# Fitting a minibinder to an OmpH family protein

The target is an OmpH family outer membrane protein from a Gammaproteobacteria bacterium. Its binding site is mostly helical, mixing hydrophobic side chains with charged and polar ones.

Target sequence: MKKITSALILVSQLFFGSSLLANTDGMAVIDYQAIFFGTDAARQAFEELQESDEYKEITDDIALKDGERKDAADKLEKDGPTMSESEKADLYKKIQSLTQDLQFLAQKRGALEQELGQKLQAEQAETVQKVVNELIIAKKIKLLFRREALAAFEGTNPLINITPEVIELINQESEE

Starting binder, with 70 residues: SIEERLYQALEDLSDTASSEIARRIFPLKWALRQVMQRSGGGPSESDEIIVRDIADALKELEKIDEEENQ

The two are predicted to dock like this:
């Protein structure tokens, strides 16, 4: 009677225990870049950059010059057989000049994007560290791995991948 | 280079896709630019993982863009 009762209780505890709490052996994975760029503040900052006059001017100029380069290339393909060598040379020069302009504009737009990314990392660094430290304690994490240090991981499992929870907690603190 | 071609593909999608897709491309471009700035001394294993993740994310975003245009 005693042994059967003890076995029944043990089996019941194992059955319910395994259903109530999944165990990752204290291992978790974090993607810091996804955190820095995935917060509500980061999304808003990117939207503000996209709507800025400077960013829109560069983007519009890229679209215009890309269209002009495409038109020049199409003209060369369509009308090339009937063009003089001088006329073809002028179109090649125009395409080359437009390509150089597009490279410069892409670099200029890229510089604005780099500034924003550096700003987002600098502004959020303290809050991210605080939230991650609190989460390590609360979840009893023993080893926290950076995403880029691992060849593979179970990214859709929130017990392994804590990235979304960190983002949510950061967003909640920003409401204060 | 592979990184330069990937960067151009991200830019091309960002310029033609919805603003929602463009917003998701921004961190991918930013991360890839960091890798490209570092790789002057040779790529690390971590950088190779980052580039692969970016390429996978681009494929997913291209799929979403195709679905939005149907």
């Amino acid at each position: 009677m005693k042994k059967i009762t003890s076995a029944l209780i043990l089996v019941s505890q194992l059955f319910f225990g395994s259903s109530l709490l999944a165990n990752t052996d204290g291992m978790a994975v974090i993607d810091y870049q996804a955190i820095f760029f995935g917060t509500d503040a980061a999304r808003q900052a990117f939207e503000e950059l996209q709507e800025s006059d400077e960013y829109k001017e560069i983007t519009d100029d890229i679209a215009l010059k890309d269209g002009e380069r495409k038109d020049a290339a199409d003209k060369l393909e369509k009308d090339g057989p009937t063009m003089s060598e001088s006329e073809k040379a002028d179109l090649y020069k125009k395409i080359q000049s437009l390509t150089q302009d597009l490279q410069f504009l892409a670099q200029k737009r890229g510089a604005l994007e780099q500034e924003l990314g550096q700003k987002l990392q600098a502004e959020q660094a303290e809050t991210v560290q605080k939230v991650v430290n609190e989460l390590i304690i609360a979840k009893k994490i023993k080893l926290l791995f950076r995403r880029e240090a691992l060849a593979a991981f179970e990214g859709t499992n929130p017990l392994i991948n804590i990235t979304p929870e960190v983002i949510e907690l950061i967003n909640q603190e920003s409401e204060e | 280079s592979i990184e330069e071609r990937l960067y151009q593909a991200l830019e091309d999608l960002s310029d033609t896709a919805s603003s929602e897709i463009a917003r998701r491309i921004f961190p991918l471009k930013w991360a890839l630019r960091q890798v490209m700035q570092r790789s002057g001394g040779g790529p690390s294993e971590s950088d190779e993982i980052i580039v692969r993740d970016i390429a996978d994310a681009l494929k997913e975003l291209e799929k979403i863009d195709e679905e939005e245009n149907q």

All structures and binding effects here are computed and would need experiments to confirm them. Each mutant carries substitutions in the binder and is compared with the baseline, the best design so far.

## Contacts from helices 3 and 2

In helix 3, S46 packs against the target's E148 and hydrogen-bonds to its backbone, while D53 forms a salt bridge with target R147. Does the binder attach better after S46→V/D53→I?

Prediction: No, it attaches far less well. No reliable bound arrangement emerges. Hydrophobic side chains cannot supply either polar bond, a plausible cause, though the two effects cannot be separated.

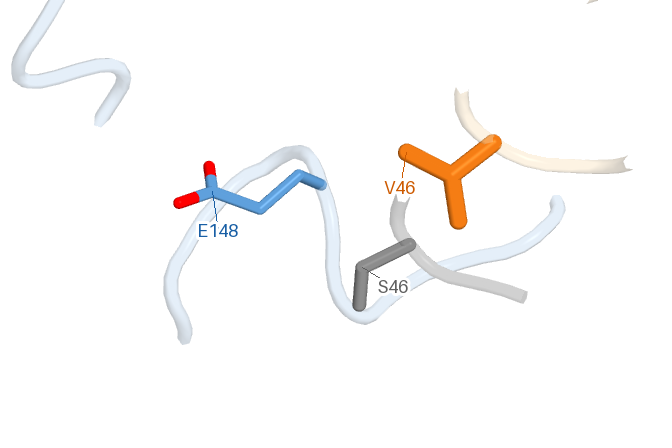
S46→V beside E148, with the old side chain gray, the new one orange and target residues blue. Dashes in these pictures mark polar contacts in a single prediction; the text follows the consensus of the predictions, so the two can differ.

In helix 2, P27 rests on target F37 and hydrogen-bonds through its backbone to target Q33. Binder Q34 hydrogen-bonds to target Q114. Does P27→N/Q34→V improve affinity?

Prediction: No, affinity drops sharply. N27 keeps proline's contacts, but V34 has no steady partner, and binder W30 loses part of its hold on target Q114 and Q121. That disturbance may outweigh new contacts elsewhere.

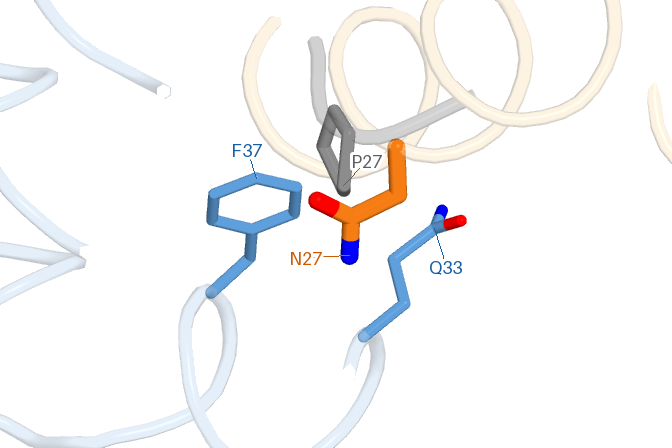
P27→N with target Q33 and F37.

P27→V/D53→E alters the same proline along with the aspartate paired with target R147. Does it reduce affinity?

Prediction: Yes, affinity seems to decrease greatly. E53 keeps the salt bridge and V27 still touches F37, but the bond to target Q33 disappears, and binder R33 leaves target G110 and Q114. Helix 2 may sit differently, with either substitution responsible.

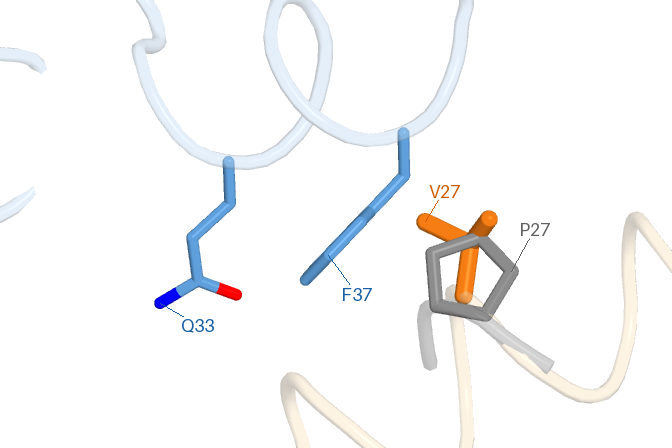
P27→V with target Q33 and F37.

## Helix 2 and the surface around target F37 and F46

Binder R23 lies against the target's R43 and F46. What does R23→F do to the interaction?

Prediction: It tightens the interaction. F23 keeps both contacts and adds target A42. The ring probably suits this patch because it covers nonpolar surface without placing a second positive charge beside R43. This mutant becomes the baseline.

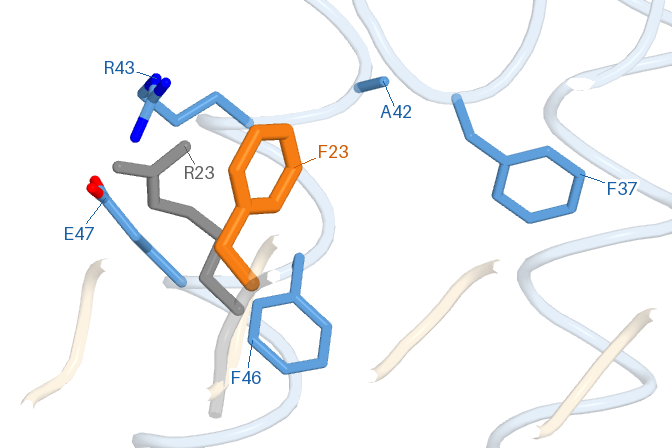
R23→F with target F37, A42, R43, F46 and E47.

Binder E20 makes a salt bridge with target R43, and F26 nestles among target F37, F46, E113 and L116. What does E20→M/F26→L do to affinity?

Prediction: Lowers it substantially. M20 only grazes R43, and L26 no longer reaches F37 or L116. Two hydrogen bonds to target Q114 also go. Lost charge pairing and thinner packing could both contribute.

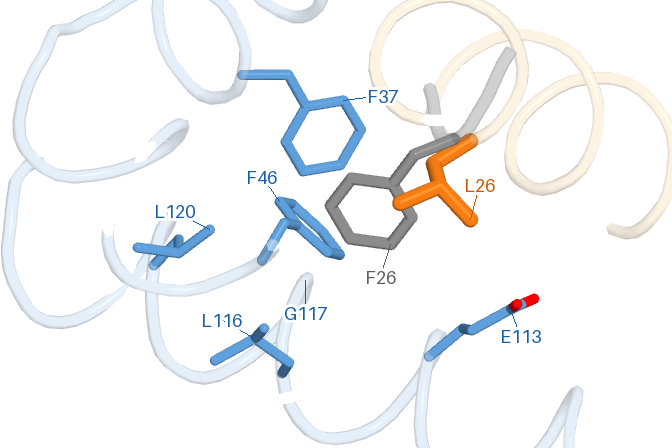
F26→L with target F37, F46, E113, L116, G117 and L120.

Consider E20→D, which shortens the acid paired with target R43. Does it raise, lower or preserve binding?

Prediction: Preserves it. D20 still makes the salt bridge, so either acid appears long enough. Binder W30 loses its hydrogen bond to target Q114 without evident cost. The baseline keeps E20.

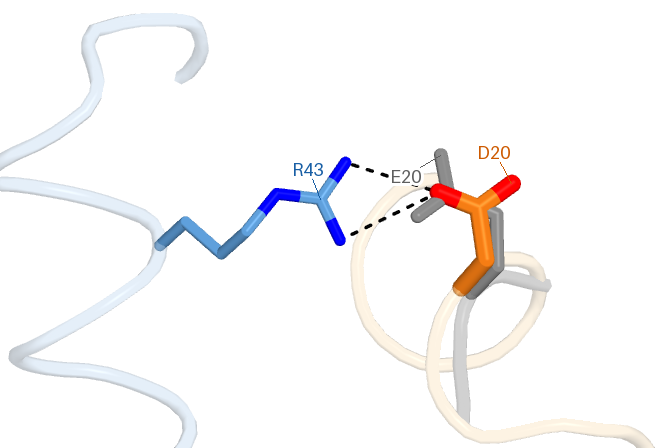
E20→D with target R43.

Binder F23 covers target A42, R43 and F46. Does the binder attach better after F23→M?

Prediction: No, it attaches less well. M23 keeps R43 and F46 but trades A42 for target E47. Being hydrophobic seems insufficient here, as a flexible chain probably fits less snugly than a flat ring.

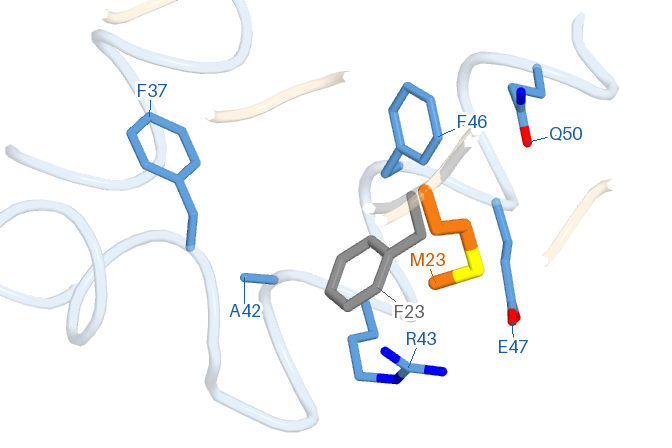
F23→M with target F37, A42, R43, F46, E47 and Q50.

Binder A31 only brushes target Q33. Does A31→R improve affinity?

Prediction: No, affinity is steady. R31 packs against and hydrogen-bonds to Q33, and forms a salt bridge with target E148. The cost of shedding water and immobilizing a long side chain may cancel these gains. A31 stays.

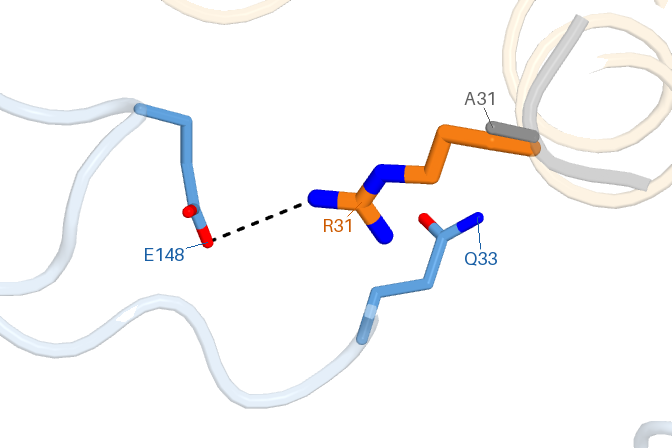
A31→R with target Q33 and E148.

F26→D puts an acid in place of the ring lying among target F37, F46, E113 and L116. Does it reduce affinity?

Prediction: Yes, affinity seems to fall steeply. The mutant has no dependable binding pose. Aspartate would likely leave hydrophobic space unfilled and bury a negative charge near E113. As a lone substitution, it points directly to the importance of F26.

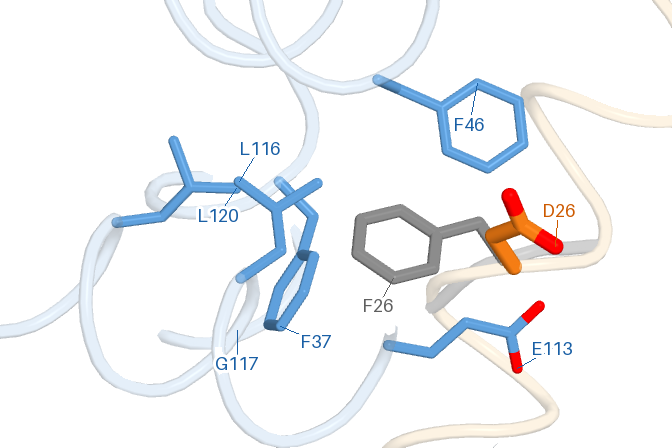
F26→D overlaid on the baseline pose, with target F37, F46, E113, L116, G117 and L120.

Binder P27 touches target Q33 and F37, while K29 pairs with target E113 near the like-charged R109. What does P27→Y/K29→A do to the interaction?

Prediction: It loosens the interaction greatly. Where this mutant would sit is uncertain. Tyrosine may crowd the space beside F37, and alanine cannot form the salt bridge, but neither effect is isolated.

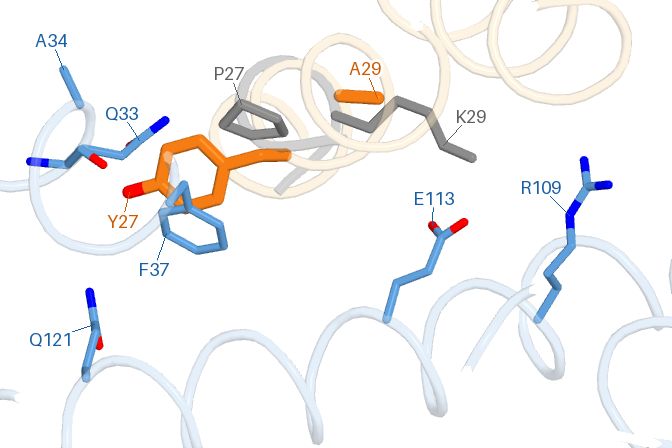
P27→Y/K29→A overlaid on the baseline pose, with target Q33, A34, F37, R109, E113 and Q121.

## Along helices 1 and 2

Binder A22 lightly touches target F46 and Q50. W30 lies against target F37, Q114, G117 and Q121. What does A22→Q/W30→F do to affinity?

Prediction: Raises it. Q22 hydrogen-bonds to Q50, and F30 keeps tryptophan's packing partners while adding target Q118, although binder Q34 loses its bond to Q114. The new hydrogen bond, a better-fitting ring or both could explain the gain. The pair joins F23 in the baseline.

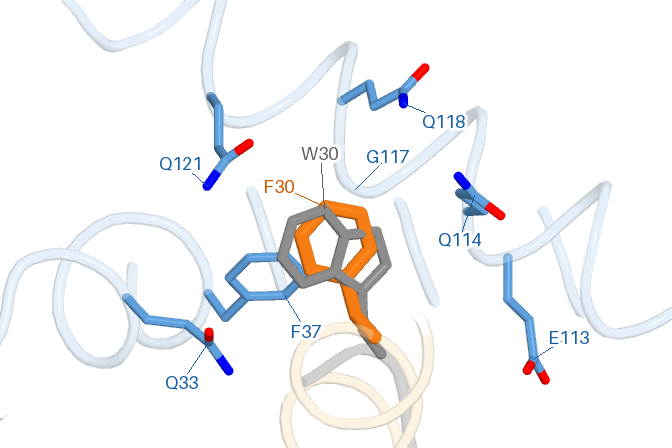
W30→F with target Q33, F37, E113, Q114, G117, Q118 and Q121.

Consider F23→Y, which adds a hydroxyl to the ring on target A42, R43 and F46. Does it raise, lower or preserve binding?

Prediction: Preserves it. Y23 gives up A42, keeps R43 and F46, and hydrogen-bonds to the backbone of target F37. Alongside the arginine and methionine results, this suggests that an aromatic ring is what counts. F23 remains.

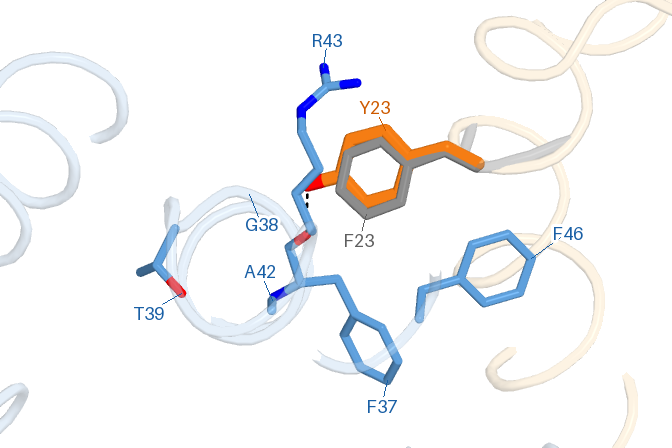
F23→Y with target F37, G38, T39, A42, R43 and F46.

In helix 1, D15 forms a salt bridge with target R109. Does the binder attach better after D15→F?

Prediction: No, about as before. F15 settles against target I62, D66, L102 and A106, but R109 loses its salt bridges to both D15 and binder E11. New packing seems to balance lost charge pairing, and the baseline keeps D15.

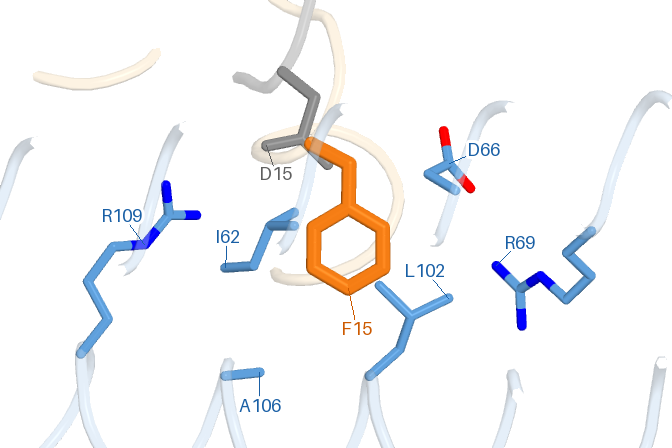
D15→F with target I62, D66, R69, L102, A106 and R109.

Binder P27 contacts target Q33 and F37, and A31 skims that same glutamine. Does P27→G/A31→R improve affinity?

Prediction: No, affinity is steady. G27 makes only faint contact with F37, while R31 packs against Q33. Proline therefore appears dispensable, at least with R31 present. Neither substitution is carried forward.

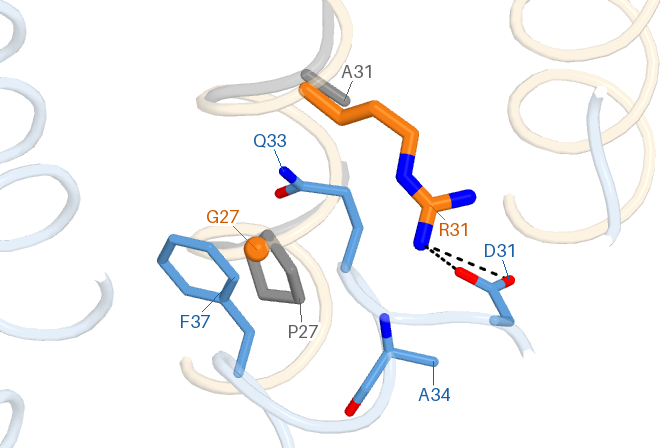
P27→G/A31→R with target D31, Q33, A34 and F37.

Binder S19 has no consistent partner on the target. Does S19→K reduce affinity?

Prediction: No, affinity seems steady. K19 gains a salt bridge with target E51, but such a pair at the interface's edge probably earns little in competition with water. S19 stays.

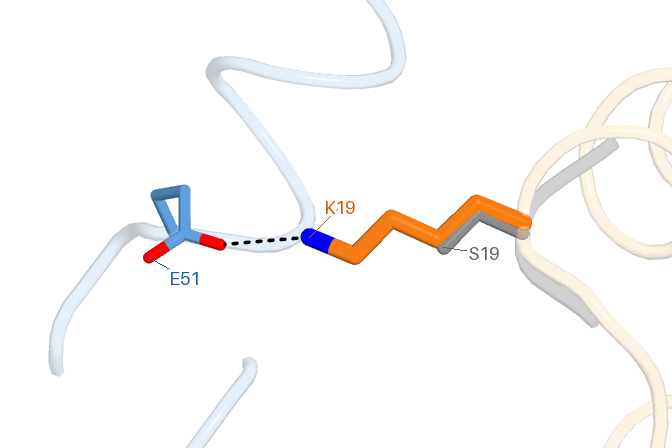
S19→K with target E51.

## What the target wants

The best design carries A22→Q, R23→F and W30→F. It has a confidently modelled interface and is predicted to bind better than the starting design.

Final sequence: SIEERLYQALEDLSDTASSEIQFRIFPLKFALRQVMQRSGGGPSESDEIIVRDIADALKELEKIDEEENQ

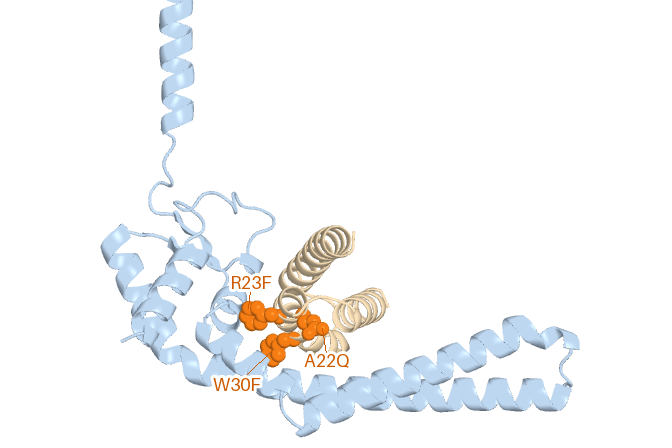
The final complex, with the target pale blue, the binder pale orange and side chains that differ from the start as orange spheres.

The predictions favor a row of aromatic rings on binder helix 2. Position 23 suits phenylalanine or tyrosine against target R43 and F46, in preference to arginine or methionine. Position 26 suits phenylalanine against target F37, F46 and L116, with aspartate strongly disfavored. F30 near target G117 and Q22 beside target Q50 are favored as a pair.

Around these rings, the favored design keeps an acid at 20 for target R43, K29 for target E113, and S46 and D53 for target E148 and R147. Mutants that remove these contacts fare badly, though each carries two substitutions. The same caveat applies at position 27, where asparagine, valine and tyrosine appear only in much weaker predicted binders, making proline the cautious choice.

Extra salt bridges from positions 19 and 31, or a ring at 15, bring no computed gain. The predictions favor well-fitted aromatic packing with the surrounding charge pairs left in place.